# Reading the interface between a minibinder and its target

The target is a mycothiol-dependent maleylpyruvate isomerase metal-binding domain-containing protein from Mycobacteriales.

Target sequence: MRLRTAERDRVFDAVAHERRGIADLIDGLTPEQLATPSLCGGWDVKTVAAHLVSDFLDGFRGFLVSGIRHGNMDKGIDALARRRAQAPAAEIAETLRTRAEFRLSPPVTGPLAGLTDVLVHGADIRIPLGLAHRPDPANVAWVLDFLAGRTQFGFFPQRRLRGLALHDGDTGRTWGAGQEIRGPGVALMLAVCGRTVALDRLTGPGVTVLRSRLT

Starting binder: SIKERIKELIKKITYIGSIQYFAFSVMPDLQGKEYEEVIRLFKKLRKLVKEFLKELKKWKKEN

Structure prediction before any mutation:
């Protein structure tokens, strides 16, 4: 999806806001809370936050090098995140704060990939800690446009959504066609991204279908 | 030309790498056919990077 200049600026403002929010959050966490497993399998809360700073500190080039070195991009991104997680939590938070305005716009995927990254990972941190995660419904709708929009990435995540219709109860917007899934926009976003705990907040015949695809 | 080949390789590497970056940044729990497709794309990416480095060495030797 091609964003106009004003919309692009609003996306980066939303990203900066969430980065600062995550920084403030992790500054206040105990070591036990930082070590809590996140919604990202294999990563604790601290490691999710460390992954977000790896976007700045290692970047696209670092990602490619690490993937080749570790024989697989999955292992490559994991290695970067775990390396950055060795830093003190206060240093991770400070990097998120000082780099909050950084305009992460990956090639091909663009600024909405960056917005998806911070909003989804914001939930990966908050939900396991029992904290509310209530991003602006308009920002979540942009992420759903990106995730459920036409053929942006071939199969990601559109194979998951085949034959399903997503209805966002916060904005009244819909994506796709077929068996319906209804609920809060944030729950739709998280479920599309594989966070199966979010399905518990969703209703409709499509929920069973999506659950089976994610498990 | 070597220059044109290098530019082509950069474009292909950037396209595949961006998809990989987003997929593994946001969806680290990929499984089944999605994971198989990403692994297939990684093998292609690895080949392209090898070829890029080879062409870059040729360019540097000629200049």
């Amino acid at each position: 999806m091609r964003l106009r200049t004003a919309e692009r600026d609003r996306v980066f403002d939303a990203v900066a806001h969430e980065r600062r929010g995550i920084a403030d959050l992790i500054d206040g966490l105990t070591p036990e809370q930082l070590a809590t497993p996140s919604l990202c399998g294999g990563w604790d809360v601290k490691t999710v936050a460390a992954h977000l700073v790896s976007d700045f500190l290692d970047g696209f080039r670092g990602f490619l090098v690490s993937g080749i070195r570790h024989g697989n991009m999955d292992k490559g991104i994991d290695a970067l995140a775990r390396r950055r997680a060795q830093a003190p939590a206060a240093e991770i938070a400070e990097t998120l704060r000082t780099r909050a305005e950084f305009r992460l716009s990956p090639p091909v995927t663009g600024p909405l990939a960056g917005l998806t990254d911070v909003l989804v990972h914001g939930a990966d941190i908050r939900i396991p800690l029992g904290l509310a995660h209530r991003p602006d419904p308009a920002n979540v709708a942009w992420v759903l446009d990106f995730l459920a929009g036409r053929t942006q990435f071939g199969f990601f995540p559109q194979r998951r959504l085949r034959g399903l219709a997503l209805h966002d109860g916060d904005t009244g917007r819909t994506w796709g066609a077929g068996q319906e899934i209804r609920g809060p926009g944030v729950a739709l976003m998280l479920a599309v991204c594989g966070r199966t705990v979010a399905l518990d907040r969703l209703t409709g015949p499509g929920v069973t279908v999506l659950r089976s695809r994610l498990t | 030309s070597i220059k044109e080949r290098i530019k082509e390789l950069i474009k292909k590497i950037t396209y595949i790498g961006s998809i990989q970056y987003f997929a593994f940044s946001v969806m680290p729990d990929l499984q089944g056919k999605e994971y198989e497709e990403v692994i297939r794309l990684f093998k292609k990416l690895r080949k392209l990077v090898k070829e890029f480095l080879k062409e870059l060495k040729k360019w540097k030797k000629e200049n």

All structures here are computer models, and the effects on binding are predicted from them rather than measured.

## Along the binder's two helices

Problem 1. What does tyrosine in place of Ser25, on the first helix, do to the starting binder?

Solution. It is predicted to weaken binding, so the start remains the current lead. Tyrosine keeps serine's backbone hydrogen bond to target His121, meets His51, Phe63 and Asp117, and hydrogen-bonds to Asp55. However, binder Phe22 loses target Thr116, suggesting that the ring disturbs its neighbours' fit.

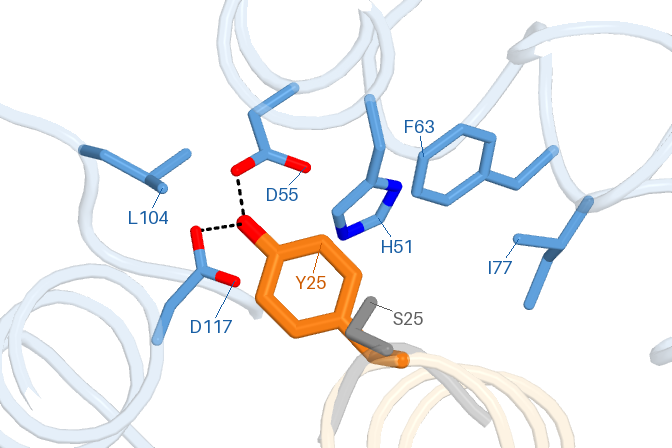
Tyrosine (orange) in place of Ser25 (gray), with target residues including His51, Asp55, Phe63 and Asp117 in blue. These views use one predicted model apiece and draw its polar contacts as dashes; the text follows the consensus of the predictions, so the two can differ.

Problem 2. On the second helix, how does lysine in place of Glu34 fare?

Solution. Predicted affinity hardly changes, and the mutation is dropped. Glutamate's contact with target Phe155 and salt bridge to Arg160 disappear. A new bridge from binder Glu37 to target Arg159 may compensate.

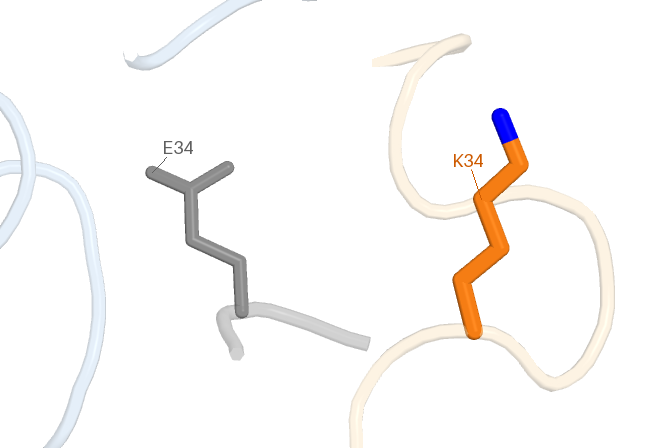
Lysine in place of Glu34, with the old binder overlaid on the new pose.

Problem 3. What follows from leucine in place of Ile13?

Solution. The variant ranks lower and is set aside. Leucine reaches target Leu64, whereas isoleucine has no consistent partner. Elsewhere, binder Gln20, Glu34 and Tyr35 lose contacts with target Phe63, Arg160 and Asn72, respectively, which may outweigh the gain.

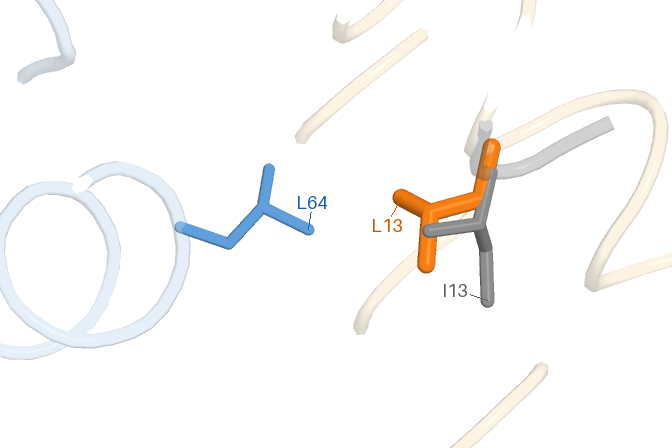
Leucine in place of Ile13, beside target Leu64.

Problem 4. How do methionine in place of Gly17 and tryptophan in place of Glu34 fare together?

Solution. Predicted affinity decreases sharply, and neither is kept. In the current lead, Gly17 grazes target Phe60, Phe63 and Leu64, while Glu34 pairs with target Arg160. The variant cannot be placed reliably on the target, and neither mutation can be blamed alone.

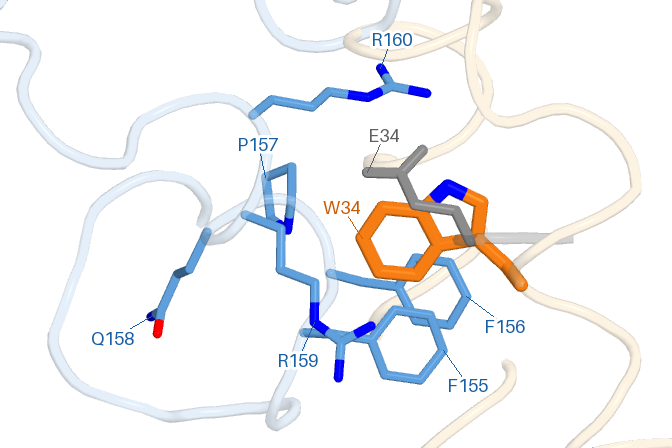
Tryptophan in place of Glu34, overlaid on the earlier pose near target Phe155, Arg159 and Arg160.

Problem 5. What about arginine in place of Glu37 with alanine in place of Val49?

Solution. The pair ranks far lower and is discarded. Glu37 originally rests against target Phe155, and Val49 against target Ile68. Added positive charge near the target's arginines or lost hydrophobic bulk could matter, but there is no dependable model of this complex to consult.

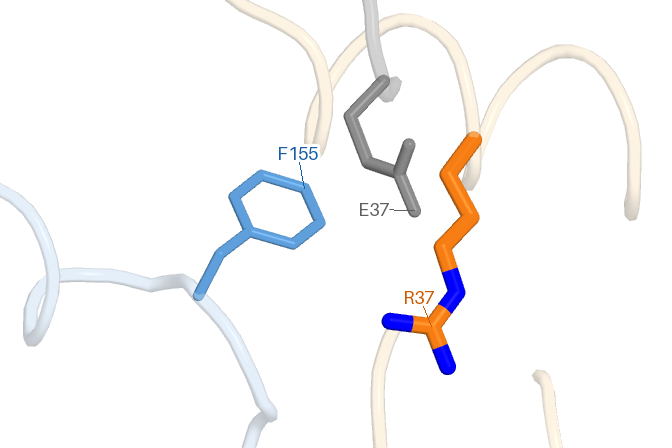
Arginine in place of Glu37, overlaid on the earlier pose beside target Phe155.

## The end of the first helix and the loop

Problem 6. What is the effect of phenylalanine in place of Tyr21?

Solution. Predicted binding is about the same, so tyrosine stays. Removing the hydroxyl removes a hydrogen bond to target Asp55, while the ring keeps Phe63 and trades Phe60 for Pro106. That hydrogen bond appears dispensable.

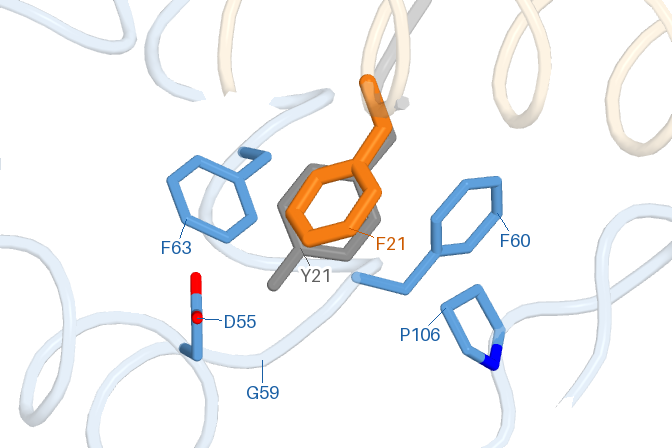
Phenylalanine in place of Tyr21, among target Asp55, Phe60, Phe63 and Pro106.

Problem 7. How does glutamate in place of Val26 compare with the current lead?

Solution. It is expected to hurt greatly and is not kept. Valine sits against target Thr116, Asp117, Val120 and Cys193, with its backbone hydrogen-bonded to Arg195. The variant's placement is uncertain, but burying a carboxylate beside the acidic Asp117 would plausibly be costly.

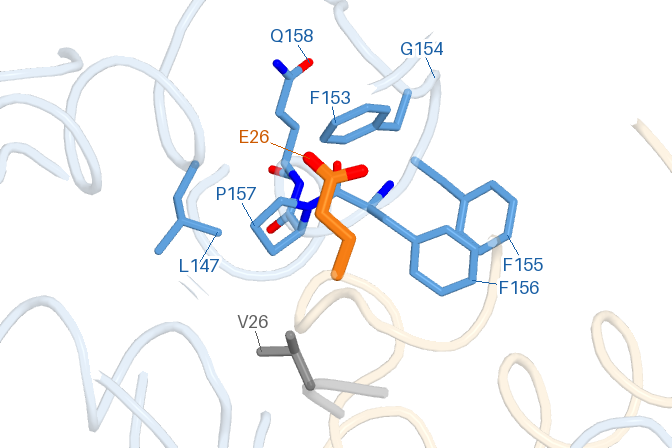
Glutamate in place of Val26, overlaid on the earlier pose with target Leu147, Phe153, Phe155 and Phe156.

Problem 8. What happens with tyrosine in place of Phe22 and glutamate in place of Lys33?

Solution. The pair is predicted to weaken binding severely and is dropped. Phe22 nestles among target Ala113, Thr116, Phe146 and Leu147, while Lys33 has no lasting target contact. A hydroxyl may suit that largely nonpolar pocket poorly, although this trial neither separates the mutations nor yields a trustworthy complex.

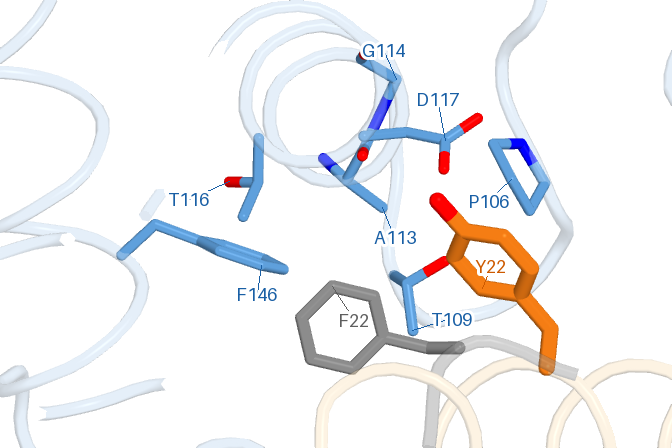
Tyrosine in place of Phe22, overlaid on the earlier pose near target Ala113, Thr116 and Phe146.

Problem 9. In the binder's loop, what does glutamine in place of Met27 do?

Solution. Predicted affinity increases greatly, and this variant becomes the current lead. Methionine lies against target Arg160 and Cys193, whereas glutamine hydrogen-bonds to Arg160 and touches Phe156. A polar partner probably suits the charged arginine better. Nearby, binder Asp29 gains a hydrogen bond to the backbone of target Gly41, and binder Val26 exchanges target Val120 for Phe156.

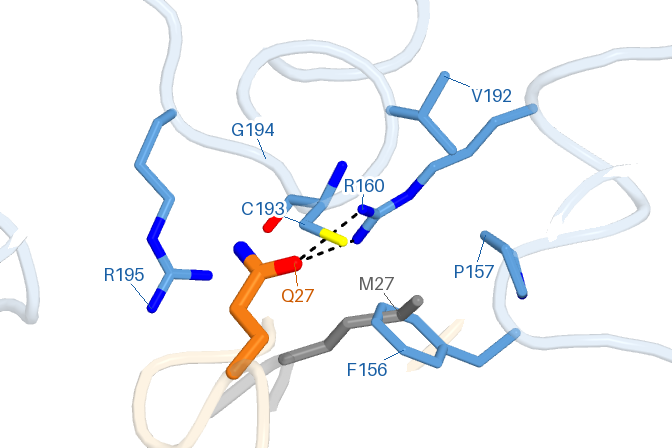
Glutamine in place of Met27, with target Phe156, Arg160 and Cys193.

## Facing the target from Phe60 to Asp74

Problem 10. With Gln27 carried forward, how does tryptophan in place of Ile39 rank?

Solution. It ranks about level and is not adopted. The large ring leans on target Asn72, which isoleucine only brushes, but binder Tyr35 loses a hydrogen bond to target Asp74. The two effects may cancel.

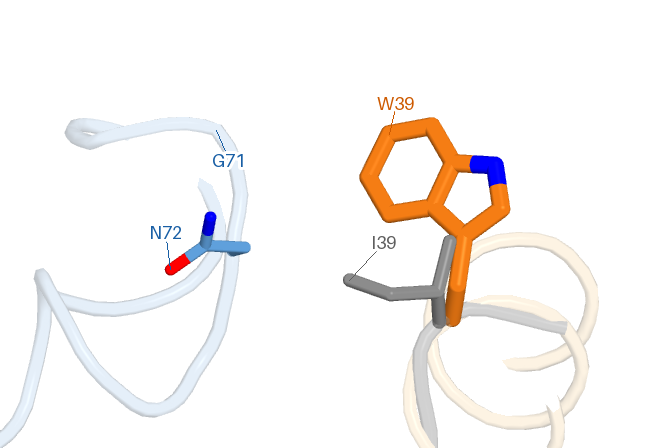
Tryptophan in place of Ile39, beside target Gly71 and Asn72.

Problem 11. What comes of histidine in place of Tyr21?

Solution. Predicted affinity is essentially unchanged, and tyrosine again stays. Histidine gives up target Pro106 and the hydrogen bond to Asp55 but holds Phe60 and Phe63. All three rings tried here touch Phe63, so aromatic packing may be this position's main job.

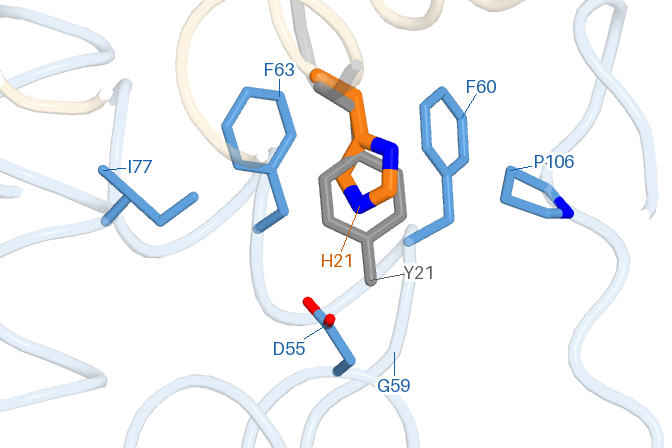
Histidine in place of Tyr21, among target Asp55, Phe60, Phe63 and Pro106.

Problem 12. How do phenylalanine in place of Gly17 and valine in place of Gln20 fare together?

Solution. They are predicted to strengthen binding, and both enter the current lead. Where glycine offers almost nothing, Phe17 covers target Phe60, Phe63, Leu64 and Met73. Val20 keeps glutamine's contact with Met73 but gives up Phe63, and binder Leu45 and Val49 now reach target Leu64. Fuller burial of this hydrophobic patch is a likely reason, with credit belonging to the pair.

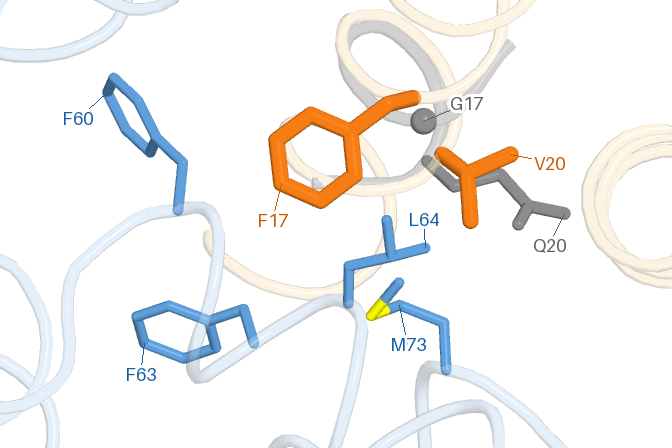
Phenylalanine in place of Gly17 and valine in place of Gln20, with target Phe60, Phe63, Leu64 and Met73.

Problem 13. What does serine in place of Ile39 do?

Solution. It is expected to help and is carried forward. Isoleucine by now rests on target Asn72, and serine replaces that contact with a hydrogen bond, while binder Phe42 gains target Gly71. Since tryptophan makes little difference in the earlier trial, the asparagine's amide seems to reward a polar partner more than bulk.

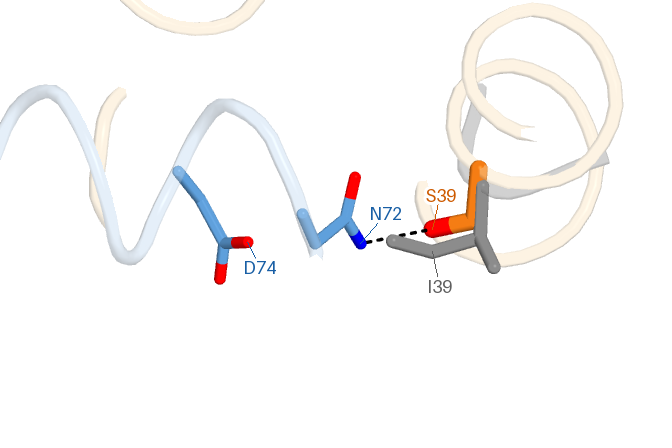
Serine in place of Ile39, near target Asn72 and Asp74.

## Against the target's loops

Problem 14. What is the effect of lysine in place of Leu41?

Solution. The ranking scarcely moves, and leucine stays. Lysine loses leucine's contact with target Phe155 and finds no regular replacement. As in the trial of Lys34, touching that ring appears optional.

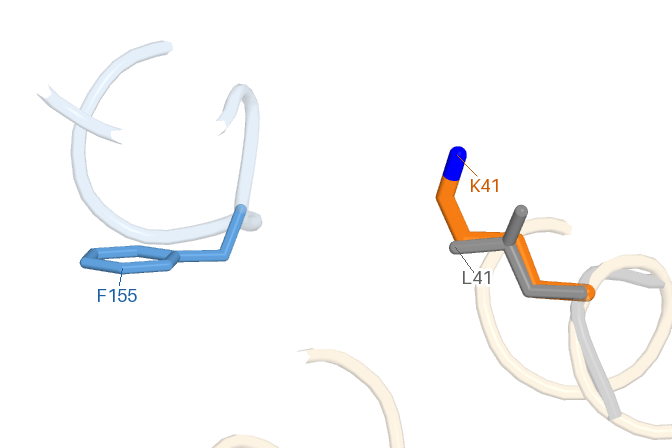
Lysine in place of Leu41, with target Phe155.

Problem 15. How does serine in place of Pro28 fare?

Solution. Predicted affinity decreases steeply, so proline is retained. Proline fits against target Cys40 and Trp43, but serine reaches only Cys40. Binder Ala23 also loses target Phe156, and binder Tyr21 shifts from target Phe60 and Pro106 to Ile77. Proline's rigid ring may both supply a surface for Trp43 and hold the binder's loop in shape.

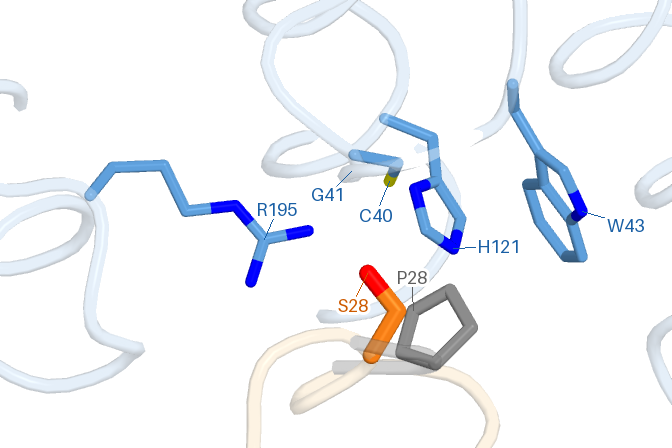
Serine in place of Pro28, near target Cys40, Gly41 and Trp43.

Problem 16. What about isoleucine in place of Tyr15?

Solution. It is expected neither to help nor to hurt, and is left out. Both side chains lie against target Val108, suggesting that a nonpolar surface suffices without an aromatic ring.

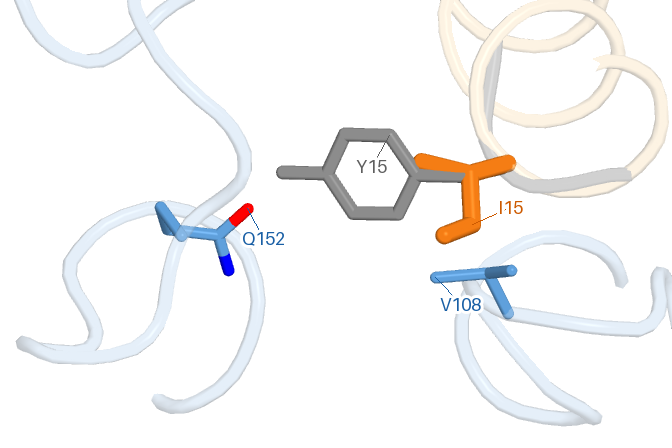
Isoleucine in place of Tyr15, with target Val108 and Gln152.

Problem 17. What follows from aspartate in place of Gln27?

Solution. The two rank about equally, and glutamine stays. Aspartate keeps the contact with target Phe156 and turns the hydrogen bond to Arg160 into a salt bridge, while several contacts along the binder's first helix rearrange. An oxygen that pairs with the arginine seems sufficient, charged or not.

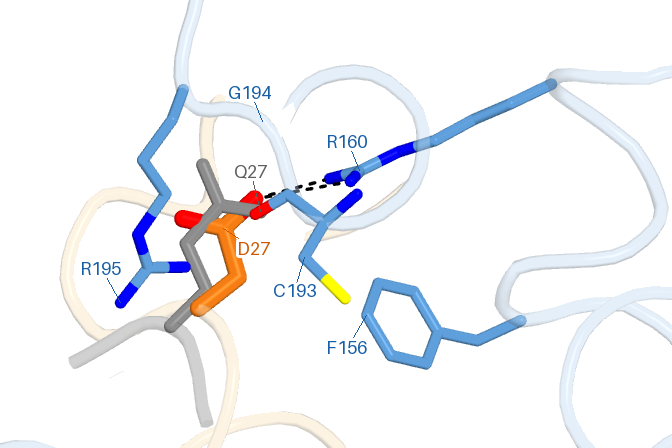
Aspartate in place of Gln27, with target Phe156, Arg160 and Arg195.

## The whole interface

The best design overall comes from trial 13 and ranks far higher than the start, with a confidently modelled interface. It carries phenylalanine in place of Gly17, valine in place of Gln20, glutamine in place of Met27 and serine in place of Ile39.

Final binder: SIKERIKELIKKITYIFSIVYFAFSVQPDLQGKEYEEVSRLFKKLRKLVKEFLKELKKWKKEN

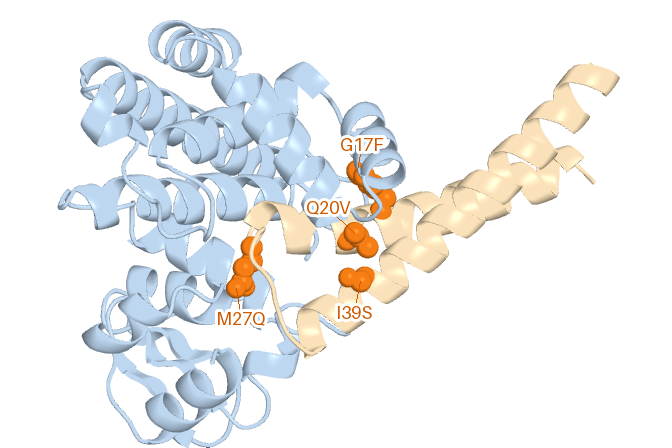
The final complex, with the target pale blue, the binder pale orange and side chains that differ from the start as orange spheres.

The predictions favor a largely hydrophobic face on the binder's first helix. Phe17 and Val20 together cover the target's patch around Phe63 and Met73, beside a ring at binder position 21 that can be tyrosine, phenylalanine or histidine. Binder Phe22 sits against target Phe146 and Leu147, and the compact, uncharged Val26 against target Thr116 and Cys193. From the second helix, Phe42, Leu45 and Val49 extend the nonpolar cover around target Leu64 and Ile68, though none is tested alone.

In the binder's loop, the predictions favor glutamine or aspartate at position 27 for target Arg160, followed by proline for target Cys40 and Trp43. At binder position 39, they favor a small hydrogen-bonding side chain facing target Asn72. Binder positions 15, 34 and 41 each tolerate the substitution tried there alone.

The mutations to avoid are glutamate at position 26 and serine at 28 above all, then tyrosine at 25 and leucine at 13. The combinations Met17 with Trp34, Arg37 with Ala49, and Tyr22 with Glu33 are also strongly disfavored, but can be judged only as pairs. Extra contact alone does not reliably raise predicted affinity for this target, which appears to depend on nonpolar groups meeting its hydrophobic patches and polar groups meeting its Arg160 and Asn72.